Client: The target is dinitrogenase iron-molybdenum cofactor biosynthesis protein.

Target sequence: MKIAVAMENGNVCEHFGHAPAYVIYTVKEGNIVSKEGLTNPGHTPGFLPKWMSGMGIDVIIAGGMGPRAVELFKEQGVTPIIGAKGPVEEVVQKYCEGSLQTGQSTCNHH

Starting nanobody, numbered sequentially: QVQLVESGGALVQPGGSLRLSCAASGFTGPIIKMRWYRQAPGKEREWVAGIAWNSGITSYEDSVKGRFTISRDDARNTVYLQMNSLKPEDTAVYYCAAVSPNPANPPYLLEYWGQGTQVTVSS

A model of the two together, with the target as the first chain:
Amino acid sequence: MKIAVAMENGNVCEHFGHAPAYVIYTVKEGNIVSKEGLTNPGHTPGFLPKWMSGMGIDVIIAGGMGPRAVELFKEQGVTPIIGAKGPVEEVVQKYCEGSLQTGQSTCNHH
Amino acid sequence: QVQLVESGGALVQPGGSLRLSCAASGFTGPIIKMRWYRQAPGKEREWVAGIAWNSGITSYEDSVKGRFTISRDDARNTVYLQMNSLKPEDTAVYYCAAVSPNPANPPYLLEYWGQGTQVTVSS
């Protein structure tokens, strides 16, 4: 499983499409086995979901993401996780452990 | 219990064709995508093809493009791999995999695997 994180200065970037870089973690059996850094290619926001899907990415983690980008990721079979904060490796570790809090409402308080 | 059951593996001659099937059952949440992998003796398991479940968008590893086609039957929760122009290098155990949300923590994804089906292309 491959997990991409929008990154700025080692932390999860608040803006998915404007992040200077992404880091891709390869996870096997709940363990991080490798990572690869990528510079943001500078294309339009509609390009990134298809590009990341083509790299075999399963999950994209960011602080924030526009609703159209969310739809495009879902169409590509990439699961967006929004509202994540802090050092990228810690966030990925918590996701792998099943303990990452995404800021999702658990009820209908919209 | 989630189950993935592959079928259709056989012995074929070079240039032949096979269709693999993978029937999925026991999922309580949506299937996000399904994939085919293969593992040749003494090699690491490698990705072959994938399909995003709801959109039907497909993707392929370069060595199988134009020869292999992944498709789905969403009414039966089944994915297919049509393999044409088979070569001896395609000999492997073919595995089906599915990605779906963890029912206990839906933002977290789980990956499920079948037991595999043997494809042998005789030289």
């Amino acid at each position: 499983m491959k997990i991409a994180v929008a990154m700025e200065n080692g932390n999860v970037c608040e803006h998915f499409g404007h992040a200077p870089a992404y880091v891709i973690y390869t996870v096997k059996e709940g363990n991080i086995v490798s990572k690869e850094g990528l510079t943001n290619p500078g294309h339009t926001p509609g390009f990134l979901p298809k590009w990341m899907s083509g790299m075999g990415i399963d999950v994209i983690i960011a602080g924030g993401m526009g609703p159209r980008a969310v739809e495009l990721f879902k169409e590509q079979g990439v699961t967006p996780i929004i509202g994540a904060k802090g050092p990228v490796e810690e966030v990925v570790q918590k996701y792998c452990e099943g303990s990452l809090q995404t800021g999702q409402s658990t009820c209908n308080h919209h | 219990q989630v189950q993935l059951v592959e079928s259709g593996g056989a012995l074929v001659q070079p240039g032949g064709s096979l269709r693999l099937s993978c029937a999925a059952s026991g999922f309580t949440g949506p299937i996000i995508k399904m994939r085919w992998y293969r593992q040749a003796p003494g090699k690491e398991r490698e990705w072959v093809a994938g399909i995003a479940w709801n959109s039907g968008i497909t993707s392929y590893e370069d060595s199988v493009k134009g020869r292999f086609t992944i498709s789905r039957d969403d009414a039966r929760n089944t994915v297919y791999l049509q393999m044409n122009s088979l070569k001896p290098e395609d000999t492997a155990v073919y595995y089906c995999a599915a990605v779906s949300p963890n029912p206990a923590n839906p933002p977290y994804l789980l990956e499920y695997w079948g037991q595999g089906t043997q494809v042998t292309v005789s030289s």

Consultant: All structures and binding effects here are computational predictions, not experimental measurements.

Client: What does L109K, in the binder's CDR3, do?

Consultant: It is predicted to be deleterious. L109 rests against target V59 and T79, and its backbone hydrogen-bonds to Y95. The mutant has no reliable pose, perhaps because a charge suits this largely nonpolar spot poorly.

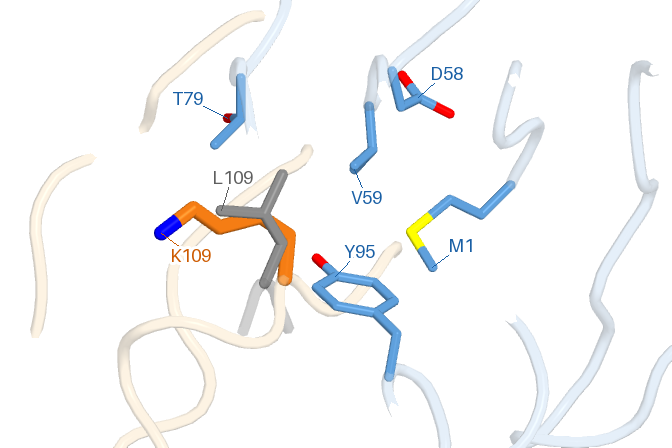
L109K near target M1, D58, V59, T79 and Y95, with the old side chain gray, the new orange and target residues blue. Here and below, any dashes link polar atoms that lie close in one sampled model; the text goes by what most predictions agree on, which may be fewer bonds.

Client: What about N54F in CDR2, with P107G and Y108L in CDR3?

Consultant: The combination is predicted to be neutral. Position 54 makes no lasting contact either way, and G107 loses proline's light touch on target I81. L108 keeps tyrosine's packing against target Y95 and C96, though not G98, so the ring seems dispensable.

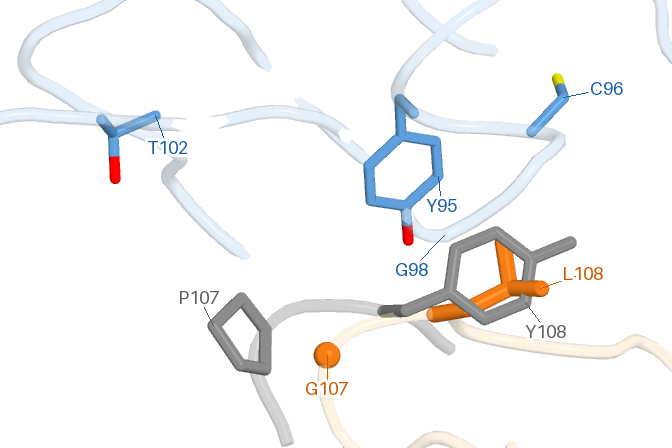
Y108L and P107G beside target Y95, C96, G98 and T102.

Client: And Y108N alone?

Consultant: The prediction is neutral again. Packing against target Y95, C96 and G98 gives way to a hydrogen bond with the Y95 backbone, which may compensate. The starting sequence remains the working design.

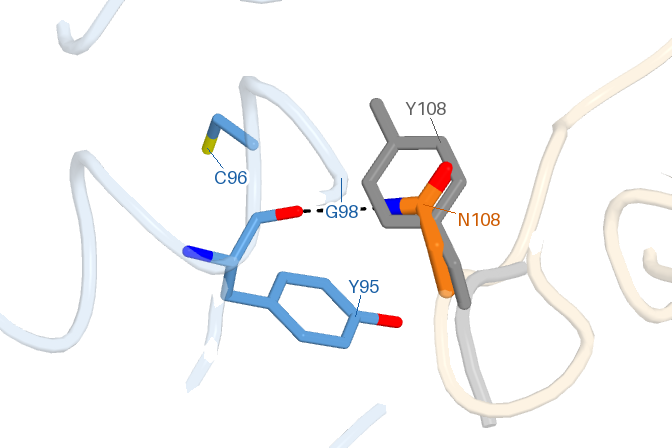
Y108N with target Y95, C96 and G98.

Client: Suppose Y108N comes with K33N in CDR1?

Consultant: That mutant is predicted to be strongly deleterious, and it cannot be placed with confidence. K33 normally forms a salt bridge with target D58 and a hydrogen bond to the G77 backbone. Since Y108N alone is tolerated, losing the lysine's charge and reach is the likely cause.

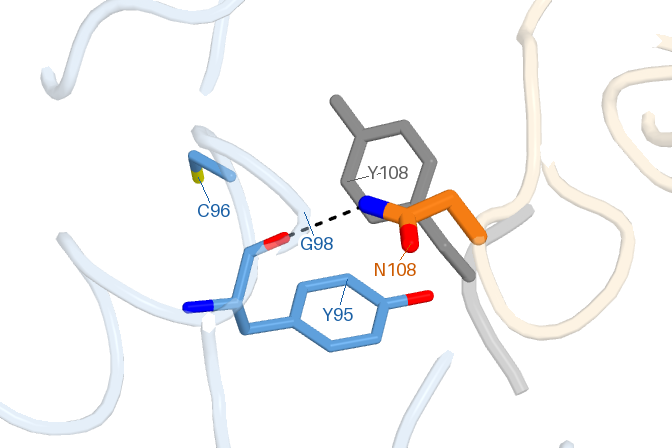
The Y108N substitution of this pair, near target Y95, C96 and G98.

Client: How about I32Y, I57L and L109F, one in each CDR?

Consultant: A large deleterious effect is predicted, with no dependable pose. In the working design, I32 lies against target G77, binder I57 grazes target E75 and Q76, and L109 meets target V59 and T79. The aromatic rings may be too bulky, but no single substitution can be blamed.

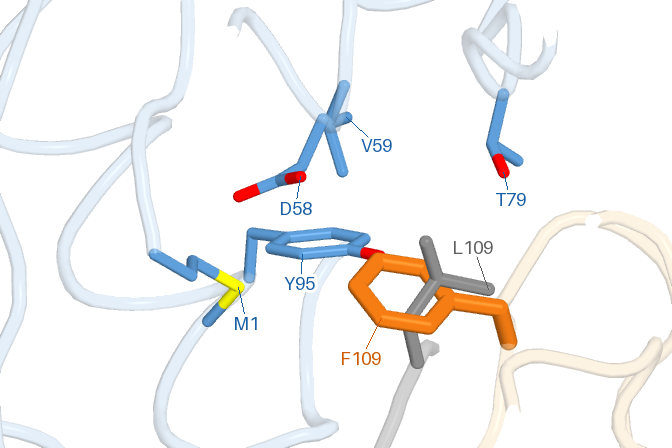
L109F among target M1, D58, V59, T79 and Y95.

Client: What happens with I32N, V99T and L109V?

Consultant: Together they are predicted to be strongly beneficial, and become the working design. N32 stays against target G77 and adds a hydrogen bond to T79, which isoleucine's side chain cannot make. T99, in CDR3, gains contact with target D58, while V109 keeps leucine's contacts and adds target M1.

Elsewhere, binder W47 meets target M55 and G56, and Y108 bonds to the target's S99 backbone, although K33 loses its bond to target G77 and S55 its packing on target E75. The credit belongs to the set.

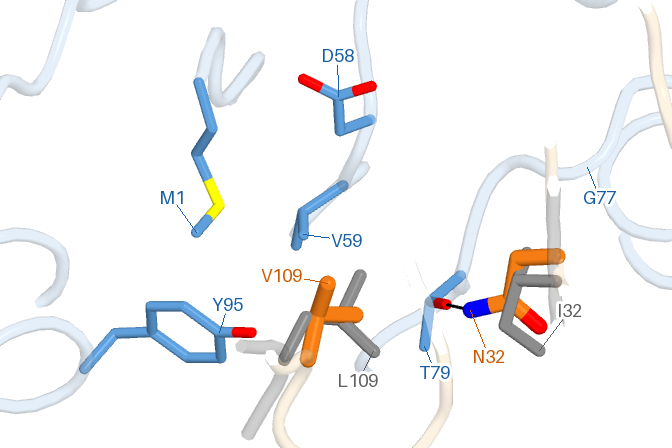
L109V and I32N with target M1, D58, V59, G77, T79 and Y95.

Client: From there, what do K33L and R35N in CDR1 do?

Consultant: They are predicted to be highly deleterious. Both salt bridges to target D58 disappear and the binder adopts a different pose, with L33 against target P41 and W51, and N35 hydrogen-bonded to W51. The positive pair probably anchors the original orientation.

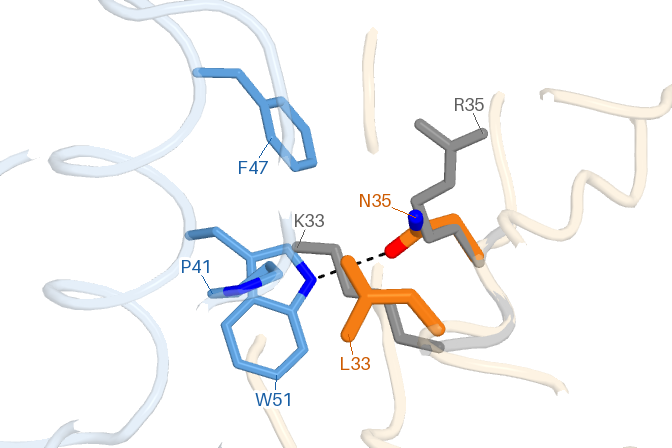
K33L and R35N near target P41, F47 and W51, with the old binder laid onto the new pose.

Client: And L110W in CDR3?

Consultant: This one is predicted to be neutral and is not kept. Neither side chain steadily engages the target. Binder K33 and V109 lose packing against target D58 and V59, respectively, at no apparent cost.

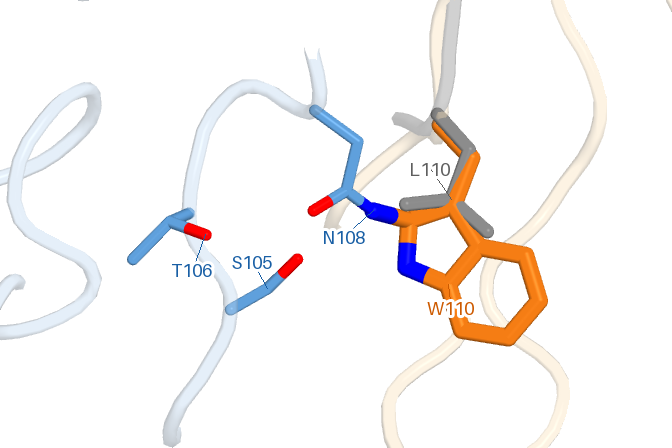
L110W with target S105, T106 and N108.

Client: What about I57A in CDR2 plus E111I in CDR3?

Consultant: The pair is predicted to be deleterious. A57 gives up packing on target E75 and only brushes Q76. I111 still touches target M1 but loses the hydrogen bond to its backbone. K33 also loses its salt bridge to target D58, and W47 its contact with target M55. Those losses apparently outweigh removing a negative charge near D58 and gaining a bond from R35 to the target's G56 backbone.

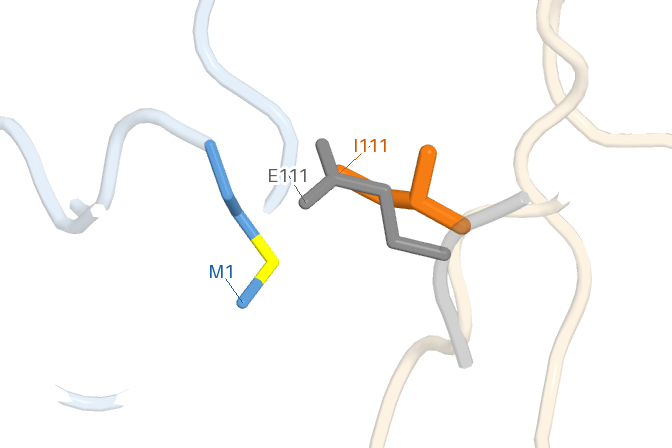
E111I next to target M1.

Client: How does P103A in CDR3 fare?

Consultant: It is predicted to be beneficial and joins the working design. Neither residue has a stable target contact, so contacts do not explain the gain. Removing proline's backbone constraint might let the loop settle better.

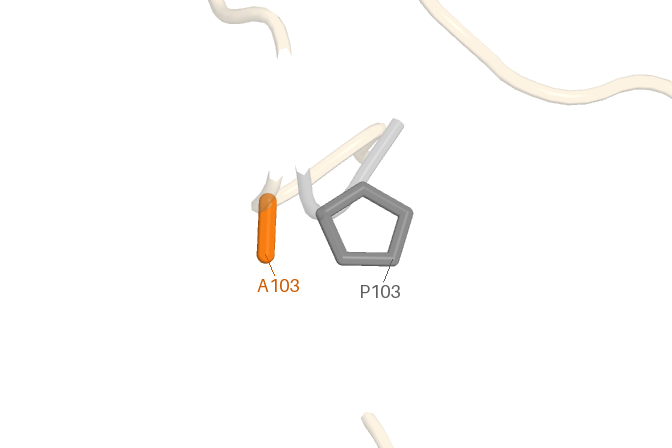
P103A, with no target residue close enough to draw.

Client: What of N32Q, S55Y and T99V?

Consultant: The prediction is strongly deleterious. Q32 retains packing on target G77 and hydrogen-bonds to T79 and the D58 and G77 backbones. However, Y55 in CDR2 trades serine's bond to the target's E75 backbone for packing, and V99 largely withdraws from target D58. Extra hydrogen bonds at one position evidently do not guarantee a better interface.

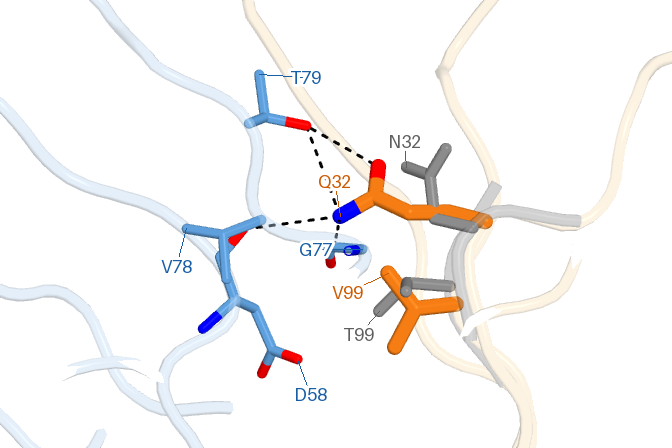
N32Q and T99V beside target D58, G77, V78 and T79.

Client: And K33Y with A52N and I57R in CDR2?

Consultant: This mutant is also predicted to be very deleterious, and no convincing pose emerges. It removes the charge that pairs with target D58 and puts larger, polar groups where binder A52 meets target Q76 and binder I57 meets E75 and Q76. Any of these could contribute.

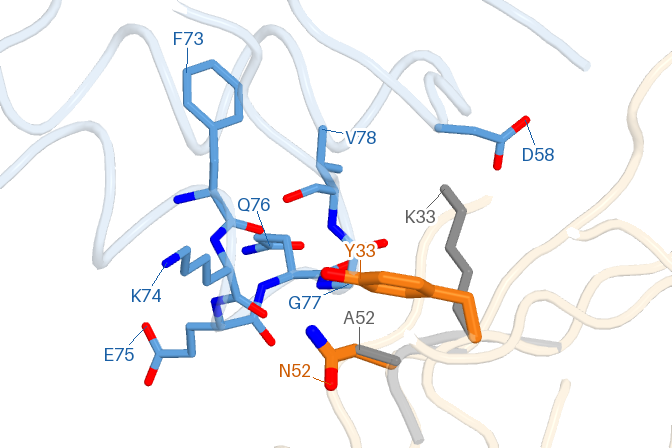
K33Y and A52N laid onto the earlier design's pose, near target D58 and F73 through V78.

Client: What does N54S do by itself?

Consultant: A beneficial effect is predicted, so the working design takes it. Asparagine has no consistent contact, and serine only skims target K74. The smaller residue may allow a subtle resettling: binder K33 and P106 gain packing on target G77 and I81, and R35 bonds to the target's G56 backbone, while R35 and W47 lose packing.

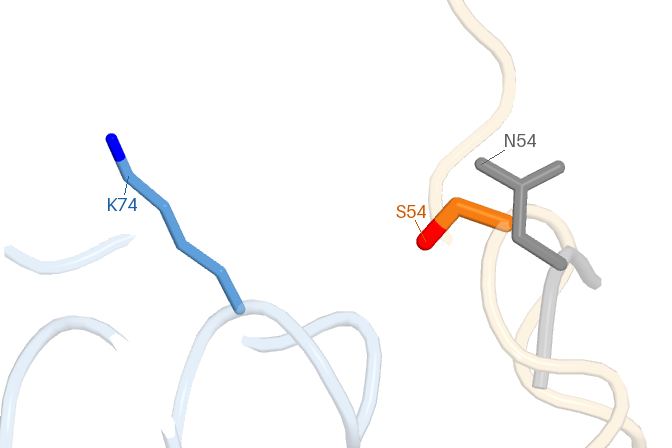
N54S near target K74.

Client: How about N102R and Y108L in CDR3?

Consultant: They are predicted to be beneficial, and both carry forward. Position 102 has no persistent contact before or after. L108 stays against target Y95 but loses tyrosine's packing and hydrogen bond with G98. These contacts leave the gain unexplained, and neither substitution is isolated.

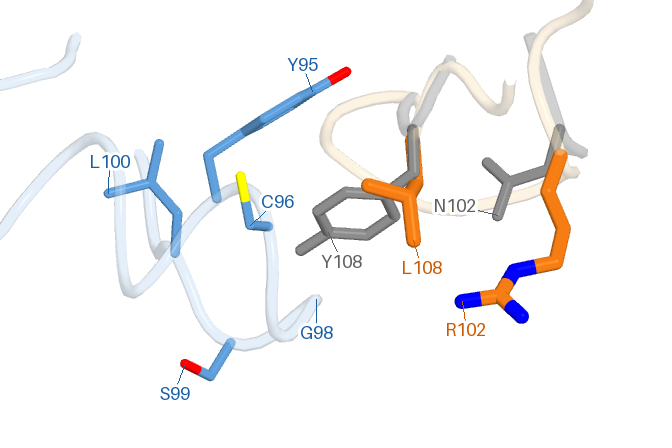
Y108L and N102R with target Y95, C96, G98, S99 and L100.

Client: What about T99V, N105D and E111L in that loop?

Consultant: That set is predicted to be deleterious. V99 packs more closely on target D58, position 105 still just grazes target L100, and K33 shifts its packing from target G77 to D58. L111 loses the hydrogen bond to the target's M1 backbone and most contact with it. That loss is a plausible cause, since the E111I mutant lacks the same bond.

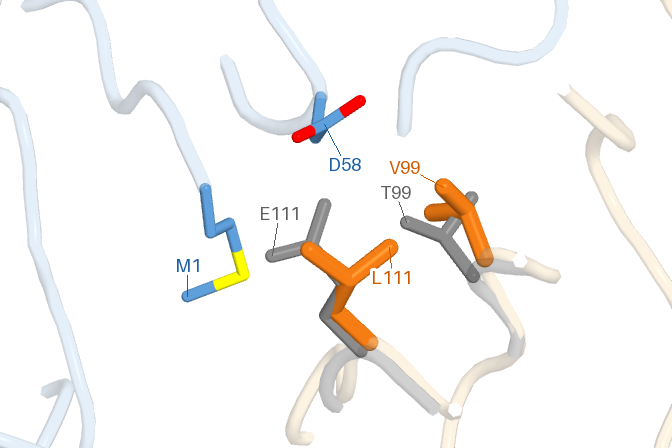
E111L and T99V beside target M1 and D58.

Client: And R35V?

Consultant: On its own, it is predicted to be severely deleterious, leaving no trustworthy pose. Valine can replace neither arginine's salt bridge to target D58 nor its hydrogen bond to the G56 backbone, which suggests these anchor the binder.

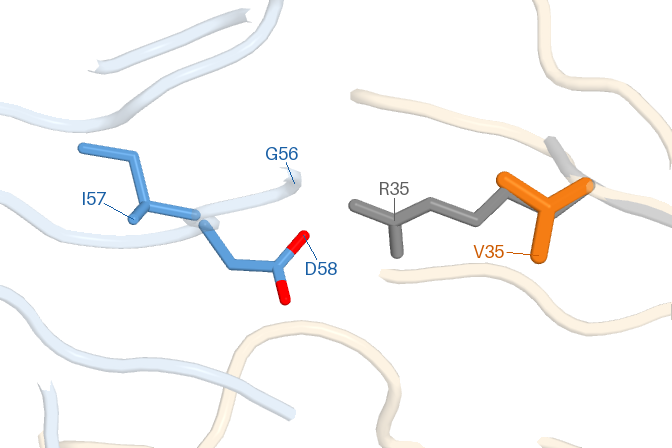
R35V laid onto the earlier design's pose, near target G56, I57 and D58.

Client: Which design is best overall?

Consultant: The one carrying I32N, N54S, V99T, N102R, P103A, Y108L and L109V. Its predicted binding is far better than the start's, with a confidently modelled interface.

Final sequence: QVQLVESGGALVQPGGSLRLSCAASGFTGPINKMRWYRQAPGKEREWVAGIAWSSGITSYEDSVKGRFTISRDDARNTVYLQMNSLKPEDTAVYYCAATSPRAANPPLVLEYWGQGTQVTVSS

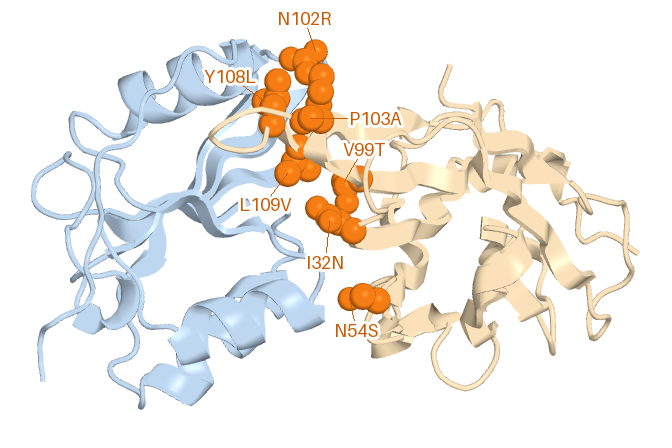
The final complex, with the target pale blue, the binder pale orange and side chains that differ from the start as orange spheres.

Client: So what does this target want from a binder?

Consultant: The predictions favor long, positive side chains near target D58. The clearest case is R35, which makes the salt bridge. K33 ends up bonded to the target's I57 backbone, and every mutant replacing it fares much worse, though always alongside other substitutions.

They also favor compact nonpolar residues: V109 against target M1, V59 and T79, binder A52 and I57 along target E75 and Q76, and P106 and P107 against target I81. Polar groups complete the interface, with N32 bonding to target T79, and S55 and E111 to the target's E75 and M1 backbones. Most of that evidence comes from combined substitutions or modelled contacts alone, whereas the small S54 and A103 each help individually. Binder positions 108 and 110 appear tolerant.

The predictions argue against removing the CDR1 positive charges or placing lysine at 109 and, less certainly, against bulky residues at 32, 55 and 109 or nonpolar ones at 111.